# Fitting an antibody to the surface of TusB

How does an antibody cover an oily patch without stranding the polar groups around it? On TusB, a sulfurtransferase complex subunit from a Halieaceae bacterium, this site combined prolines and a phenylalanine with serines, accessible backbone and a helix carrying both kinds of charge. Burying hydrocarbon is generally favorable, but polar groups that lose their water need new partners.

Target sequence: MVLHMLYGMEQLPECAALLTSADTVIVMEPATITIDSNTLSSLPCPAFALDTAALTTPDDENLPRIDVAKWVELTSRYSHSMTWR

Starting antibody Fv: VH: QVQLQESGPGLVKPSETLSLTCTVSGGSISSGNYLWGWIRQPPGKGLEWIGSIFLSEVTTYNPSLKSRVTISVDTSKNQFSLKMNSMTAADTAVYYCARISLRRGDDDDDDDDEGINYWGQGTLVTVSS VL: QSALTQPPSVSGAPGQRVAISCTGSSANFGPGTYLHWYQQLPRTAPKLLIYGDSNRPSGVPDRFSGSQSGTSASLVITGLQPEDEADYFCQSLRIARLTTVFGTGTKVTVL

Predicted structure:
């Protein structure tokens, strides 16, 4: 089980190549990233967007949102993590 | 083996709030490979997903029900719960709690339990004066 | 979100092959999605027959098989038995979004 923290959509193809259904992806800075909702909806594992500030995504990009407190809880539940910059 | 059991009232008055609890044994509701969900079935009709919780942290809901549904968890009791506001006769149904696997079987894991969904027996909730 | 479409009923004689279709929008089929199939006997909870499109849990006979292609999925029962008379539901999971939807259900009648 790996938690993947994605800081930019440029790295998504490389990240996606490593995913299994046991993994989880978090888009860390959705306010500063153009989100490709079609690609993110095609991932084989749960995907979240970190809700860091007054940002809304378009309706067709309905990833579940998590706040910083829930992000911290998720990091404690995964034995491994990867950061994608 | 994982077992799920629904508990709560079988009769709810119109406009009131339904409150149901699912007690889980033989496994942890904090497991990362599952949705812990509520599903309902009106008599003689199909199944409708209400909502689920993932990792005891993140809830997702059926968009058609989202405005009146809350799912919560008590990890110390290994329980998750459903509240549904503003009940009407159309909400009369058997309510199930279930563990739904998120695995596609792309891990070569021999543990059959990881590929198995578990359902409670269901509880009939009637909305009537 | 709309339920997945299944035929309301199918029937067959003992030993025959029956197929149940499950169709819907492209959002519920293809990459990042997969299907579960359930058998529901009268007055009982649904029982998982097929998970992740085509996998059988332990204890499910190999006469049950699932497949998915395009915006359609299929449950096939070969060697139909009297005990297979039940309701059958498909369920699509959209894994990244953690959402799911059930099919309308199919009653299988054994003649």
């Amino acid at each position: 089980m790996v938690l993947h923290m994605l800081y930019g959509m440029e790295q998504l193809p490389e990240c996606a190549a490593l995913l299994t259904s046991a993994d989880t992806v978090i888009v860390m800075e959705p306010a500063t990233i153009t989100i490709d909702s079609n690609t993110l909806s095609s991932l084989p594992c749960p995907a979240f967007a970190l809700d860091t500030a007054a940002l809304t995504t378009p309706d067709d990009e309905n990833l579940p949102r998590i706040d910083v407190a829930k992000w911290v809880e998720l990091t404690s539940r995964y034995s491994h993590s990867m950061t994608w910059r | 083996q994982v077992q799920l059991q629904e508990s709560g009232p079988g009769l709810v008055k119109p406009s009131e709030t339904l409150s149901l609890t699912c007690t889980v044994s033989g496994g942890s509701i904090s497991s990362g490979n599952y949705l812990w969900g509520w599903i309902r079935q009106p008599p003689g009709k199909g199944l409708e997903w209400i909502g689920s919780i993932f990792l005891s942290e993140v809830t997702t809901y059926n968009p058609s029900l989202k405005s009146r549904v809350t799912i919560s968890v008590d990890t110390s009791k290994n329980q998750f719960s459903l509240k549904m506001n503003s009940m009407t006769a159309a909400d009369t149904a058997v309510y199930y709690c279930a563990r739904i696997s998120l695995r596609r079987g792309d891990d070569d894991d021999d543990d059959d339990d990881e590929g198995i969904n578990y359902w409670g027996q269901g509880t009939l909730v009637t909305v009537s004066s | 979100q709309s339920a997945l479409t299944q035929p309301p009923s199918v029937s067959g004689a003992p030993g025959q092959r029956v197929a149940i279709s499950c169709t819907g929008s492209s959002a519920n089929f293809g990459p990042g999605t997969y299907l579960h199939w359930y058998q529901q006997l009268p007055r009982t909870a649904p029982k998982l027959l097929i998970y992740g499109d085509s996998n059988r849990p332990s204890g499910v006979p190999d006469r049950f098989s699932g497949s998915q292609s395009g915006t359609s999925a299929s449950l096939v029962i070969t060697g139909l038995q009297p005990e297979d008379e039940a309701d059958y539901f498909c369920q699509s999971l959209r894994i990244a979004r953690l959402t799911t939807v059930f099919g309308t259900g199919t009653k299988v009648t054994v003649l």

All structures were computer models, and the effects on binding were predicted from them rather than measured. Numbering runs sequentially along each chain. Antibody residues are marked heavy or light, and unmarked residues belong to TusB.

At the start, heavy F54 and light L98 lay against P46 and F48, while light A96 formed a backbone-to-backbone hydrogen bond with A47. Heavy L55 and heavy E57 met the charged helix. A script built each variant from the best design so far.

## Heavy S30L

With heavy S30L in CDR-H1, the modelled interface was essentially unchanged. Leucine, like serine, only grazed R77, so the added hydrocarbon apparently found little to cover. Serine stayed.

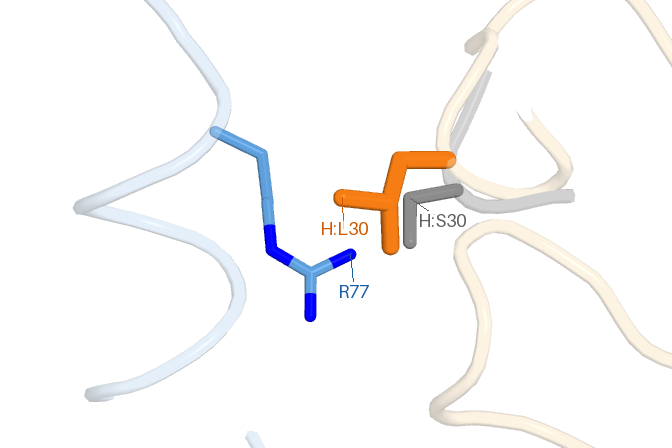
Heavy S30L beside R77, with the old side chain gray, the new one orange and target residues blue. Only one of the repeated predictions is pictured each time, with dashes for its possible hydrogen bonds; the text counts only contacts that most of the models share.

## Light G32M

Light G32M in CDR-L1 was predicted to diminish binding sharply and was discarded. Methionine rested on S42, L43 and P44, but glycine's backbone hydrogen bond with S42 disappeared. Light I95 also lost P44, and light R97 lost its bond to S41. Making room for a side chain may have disturbed the fit of both loops.

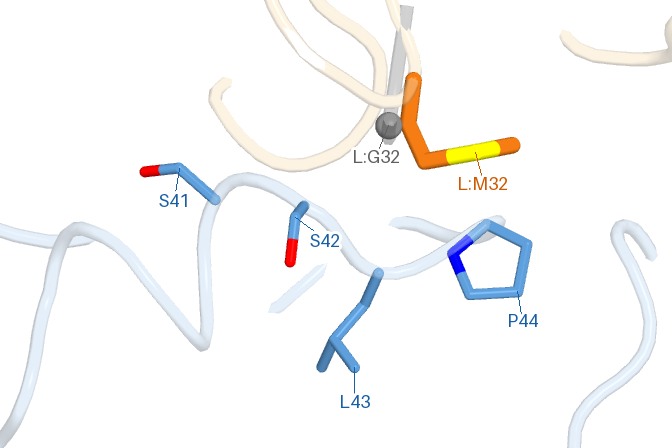
Light G32M with S41, S42, L43 and P44.

## Heavy S30E

Heavy S30E made little difference to predicted binding and was not kept. Glutamate formed a salt bridge with R77, and its backbone bonded to the same residue. At the rim of an interface, such pairing may only repay the cost of shedding water.

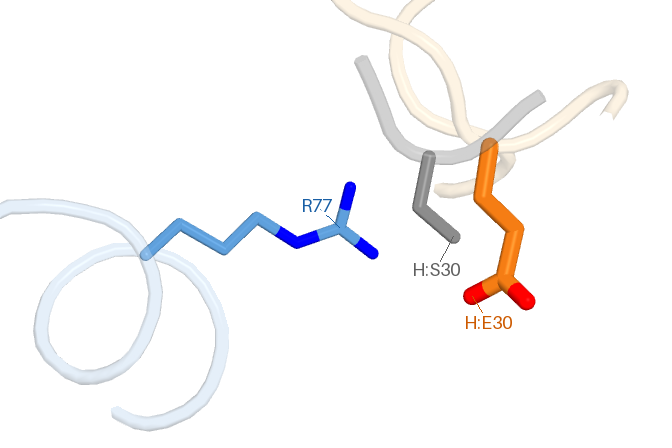
Heavy S30E near R77.

## Light R97I

The modelled interface held steady after light R97I in CDR-L3. Arginine had hydrogen-bonded to S41 and leaned on N62, whereas isoleucine lay against S41, L63 and P64. This looked like an even trade of polar contact for packing, and arginine remained.

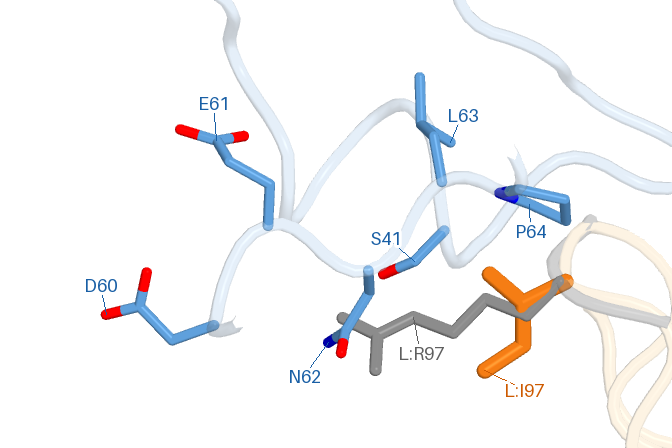
Light R97I with S41 and the stretch from D60 to P64.

## Heavy E57Y, heavy R104Q and light A96F

When heavy E57Y, heavy R104Q and light A96F were combined, the modelled interface deteriorated greatly. In CDR-H2, tyrosine met I66 and K70 but gave up glutamate's bonds to K70 and R77, and heavy L55 lost its backbone bond to R77. The CDR-H3 glutamine gained a backbone bond to S21. In CDR-L3, phenylalanine reached L40 and L63 but lost the bond to A47. No single replacement could be blamed, and none was kept.

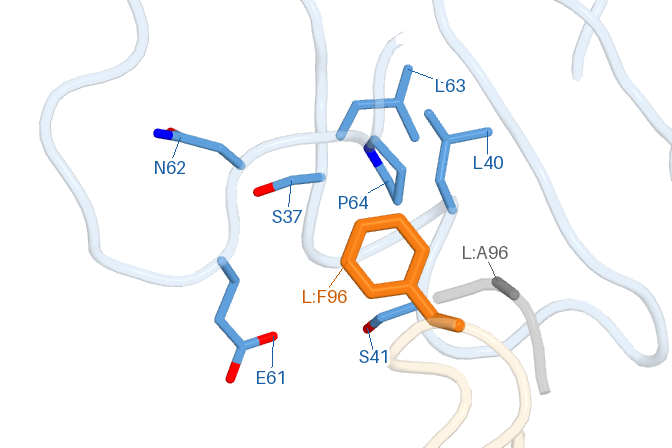
Light A96F among L40, S41, N62 and L63.

## Heavy L55I, light I95L and light A96F

Together, heavy L55I, light I95L and light A96F left predicted binding about level and were not adopted. Heavy I55 moved its contacts from R77 to K70 and L74, while light L95 kept P44 and C45. Phenylalanine touched S37, S41 and L63, again without the A47 bond. That loss was evidently tolerable here, perhaps offset by new heavy-chain contacts around S21.

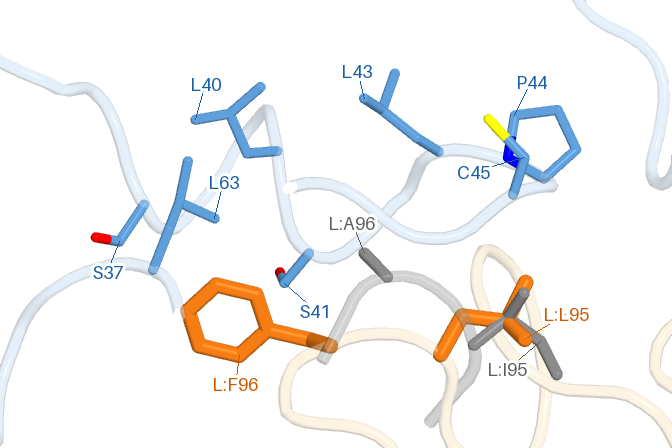
Light A96F and light I95L with S37, S41, P44, C45 and L63.

## Heavy F54Y, light I95T and light L98D

Heavy F54Y, light I95T and light L98D were jointly predicted to diminish binding severely and were dropped. The original CDR-H2 and CDR-L3 side chains had covered P44, C45, P46 and F48. Added polarity, including a charge, plausibly suited this hydrophobic patch poorly, but the variant could not be placed reliably enough to read its contacts.

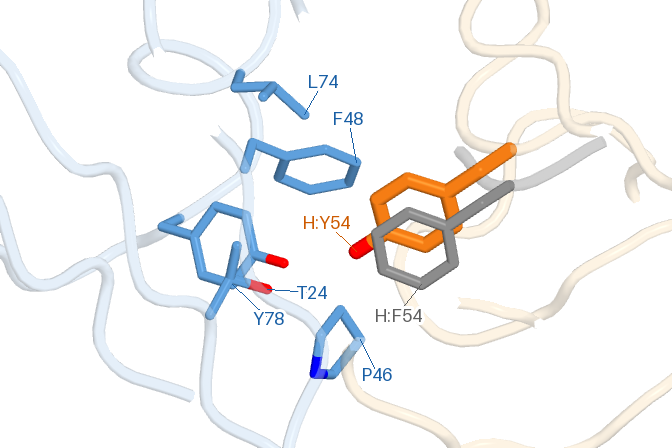
Heavy F54Y overlaid on the earlier design's pose, near P46, F48 and Y78.

## Light R94S

Light R94S in CDR-L3 had no clear effect on predicted binding. Both residues merely brushed S41, suggesting that the long side chain contributed little. Heavy V58 picked up I66, but the starting design remained the best design so far.

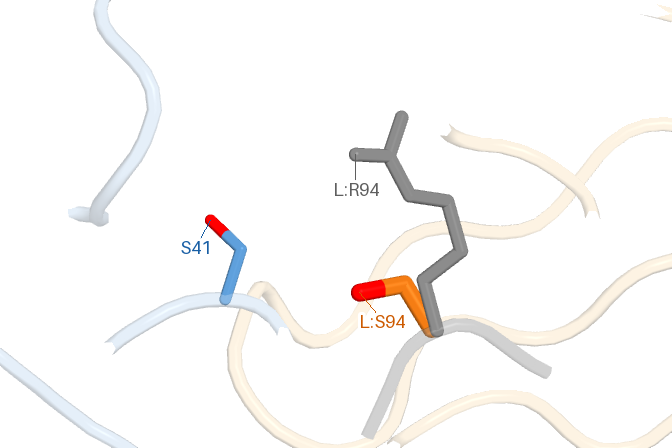
Light R94S beside S41.

## Heavy D106T, light A96W and light L98Y

The modelled interface deteriorated badly with heavy D106T, light A96W and light L98Y, so all were set aside. The CDR-H3 aspartate had hydrogen-bonded to S21, and the light-chain residues had met S41 and the stretch from P46 to F48. Two large rings may have crowded CDR-L3, though no dependable binding arrangement emerged to confirm this.

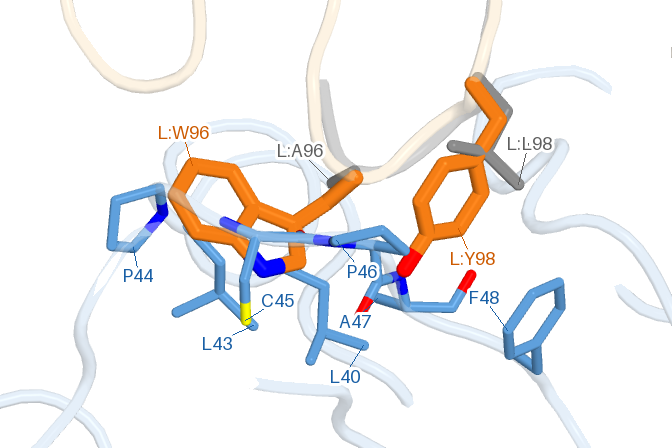
Light A96W and light L98Y superimposed on the earlier design's pose, near L40, P46, A47 and F48.

## Heavy E57V

Heavy E57V was predicted to boost binding and entered the best design so far. Glutamate had formed a salt bridge with R77 but also sat near the negative E73. Valine fitted against K70, E73 and L74, while heavy S56 gained a hydrogen bond to R77. The likely benefit was relief of charge repulsion plus compact packing, with R77 still given a polar partner.

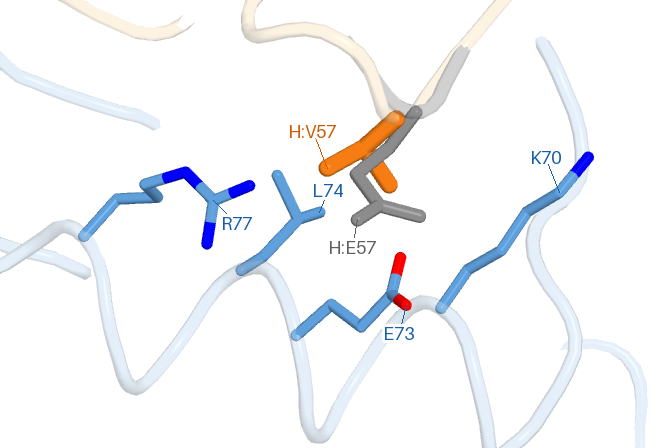
Heavy E57V with K70, E73, L74 and R77.

## Light A96Y

After light A96Y, the modelled interface deteriorated, and alanine was retained. Tyrosine kept the S41 contact and A47 bond and added L40. Light R97 lost its bond to S41, but that had happened before without penalty, so the contacts did not readily explain the decline.

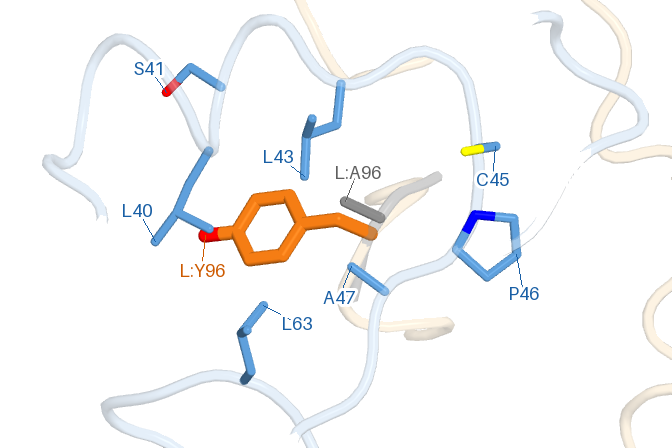
Light A96Y near L40, S41 and A47.

## Heavy N33W

Predicted binding scarcely moved with heavy N33W in CDR-H1. Asparagine had skimmed S21 and A22, whereas tryptophan bonded to the S21 backbone and covered A22 and Y78. Heavy L55 lost its own contact with Y78, possibly cancelling the gain. Asparagine stayed.

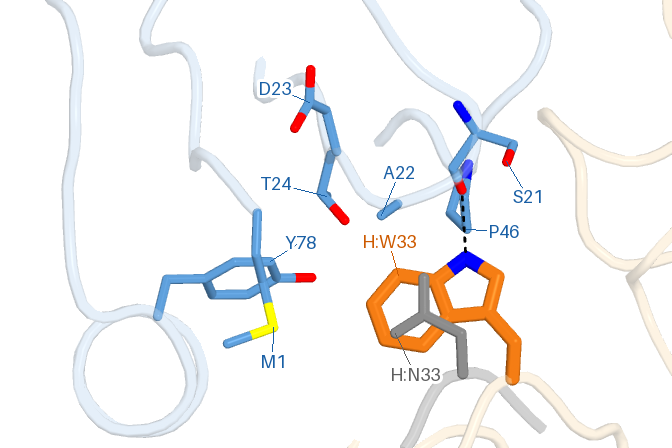
Heavy N33W with S21, A22 and Y78.

## Light P31S

Light P31S in CDR-L1 left the modelled interface no better or worse. Serine settled against S42, which proline had only just reached, but this small contact seemed to add little. The replacement was not carried forward.

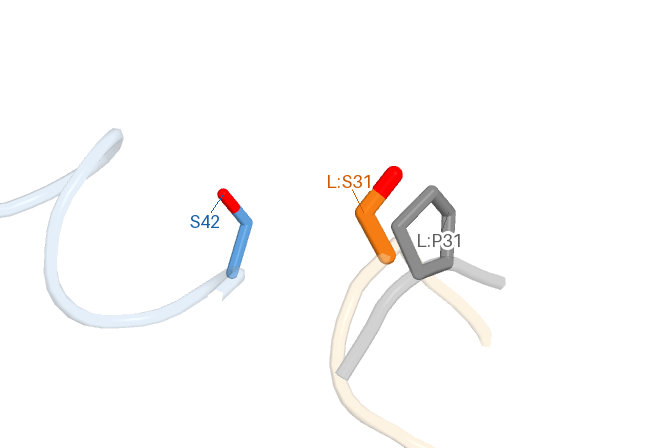
Light P31S beside S42.

## Heavy G32F, heavy R104D and light R97N

With heavy G32F, heavy R104D and light R97N, the modelled interface improved, and all three were kept. Where the CDR-H1 glycine had made no lasting contact, phenylalanine lay against M1, R77 and Y78. Heavy position 104 had no stable partner before or after. Light N97 traded arginine's bonds to S41, E61 and N62 for contact with P64, while light R94 gained a bond to the S41 backbone. The new aromatic packing was a plausible contributor, but no variant isolated it.

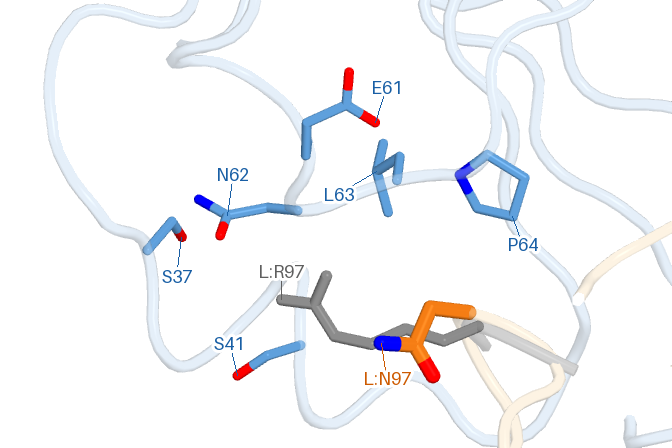
Light R97N with S41, E61, N62 and P64.

## Light L98Q

Light L98Q was predicted to boost binding and was carried forward. Glutamine covered P46 and F48 as leucine had, presumably with its methylene groups. Elsewhere, heavy N33 gained a hydrogen bond to S21, and heavy L102 reached P46. The benefit may therefore have come from a subtle reseating of the antibody.

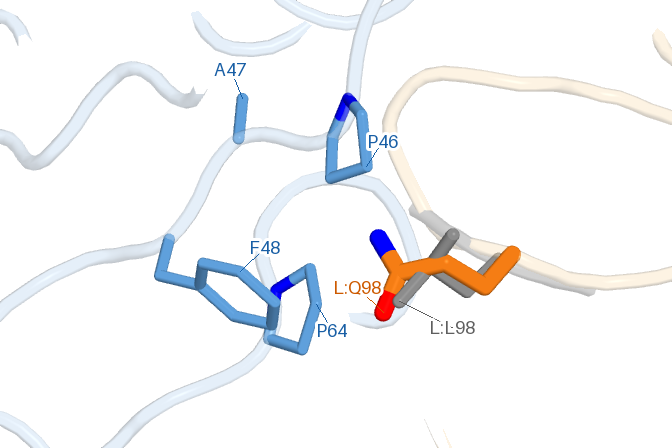
Light L98Q with P46, A47, F48 and P64.

## Heavy F32N, light R94L and light Q98M

Combining heavy F32N, light R94L and light Q98M was predicted to diminish binding. Heavy N32 kept M1 and bonded to the A22 backbone but left R77 and Y78, while heavy N33 lost its bonds to S21 and A22. Light L94 let go of S41, and light M98 still covered P46 and F48. Several of these losses could have mattered, and the variant was rejected.

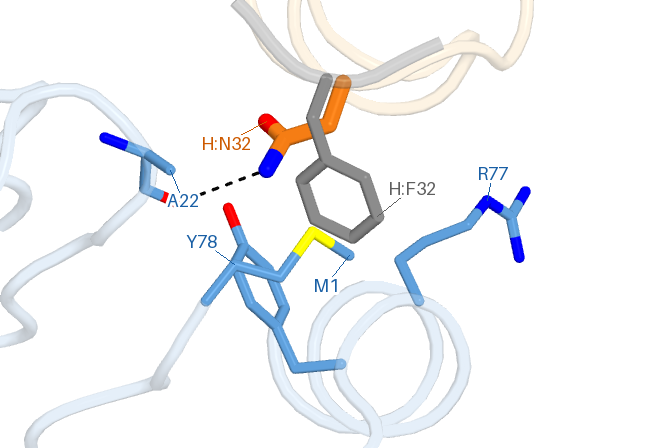
Heavy F32N with M1, A22, R77 and Y78.

## Heavy S30E

Tried again in the newer background, heavy S30E was neutral for predicted binding and was left out. Glutamate turned serine's glancing contact with R77 into a salt bridge, but heavy F32 lost touch with that arginine, suggesting that the two competed for it.

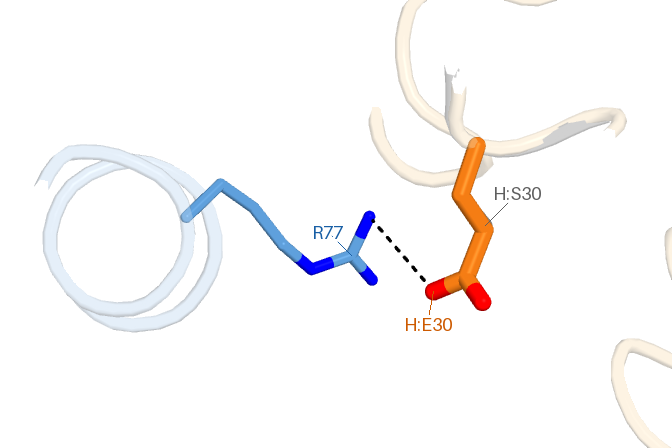
Heavy S30E next to R77.

## What the predictions favored

The overall best design carried heavy G32F, heavy E57V, heavy R104D, light R97N and light L98Q. Its interface was modelled with confidence, and its predicted binding was far better than at the start.

Final sequence: VH: QVQLQESGPGLVKPSETLSLTCTVSGGSISSFNYLWGWIRQPPGKGLEWIGSIFLSVVTTYNPSLKSRVTISVDTSKNQFSLKMNSMTAADTAVYYCARISLRDGDDDDDDDDEGINYWGQGTLVTVSS VL: QSALTQPPSVSGAPGQRVAISCTGSSANFGPGTYLHWYQQLPRTAPKLLIYGDSNRPSGVPDRFSGSQSGTSASLVITGLQPEDEADYFCQSLRIANQTTVFGTGTKVTVL

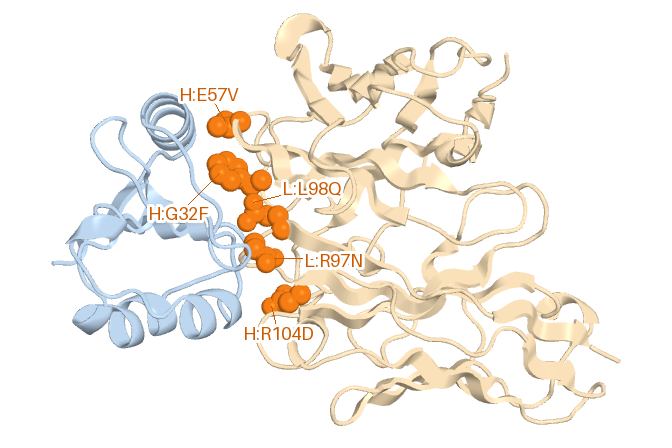
The final complex, with TusB pale blue, the antibody pale orange and side chains that differ from the start as orange spheres.

The predictions favored a largely nonpolar cover for the patch from P44 to F48, supplied by heavy F54, heavy V58, heavy L102 and light I95. Neutral glutamine suited light position 98, and small light A96 paired with the A47 backbone. Along the charged helix, compact heavy V57 was preferred to glutamate, with heavy S56 and the backbone of heavy L55 bonding to R77. At the edges, the best model placed aromatic heavy F32 against M1 and Y78, polar heavy N33 beside S21, light R94 at S41 and light N97 along the loop from E61 to P64.

The predictions argued against methionine in place of light G32 and tyrosine in place of light A96. Less specifically, they disfavored combinations that put charge and hydroxyls on the central patch or crowded CDR-L3 with large rings. Extra rim contacts, including a salt bridge from heavy position 30, were not enough by themselves to boost predicted binding.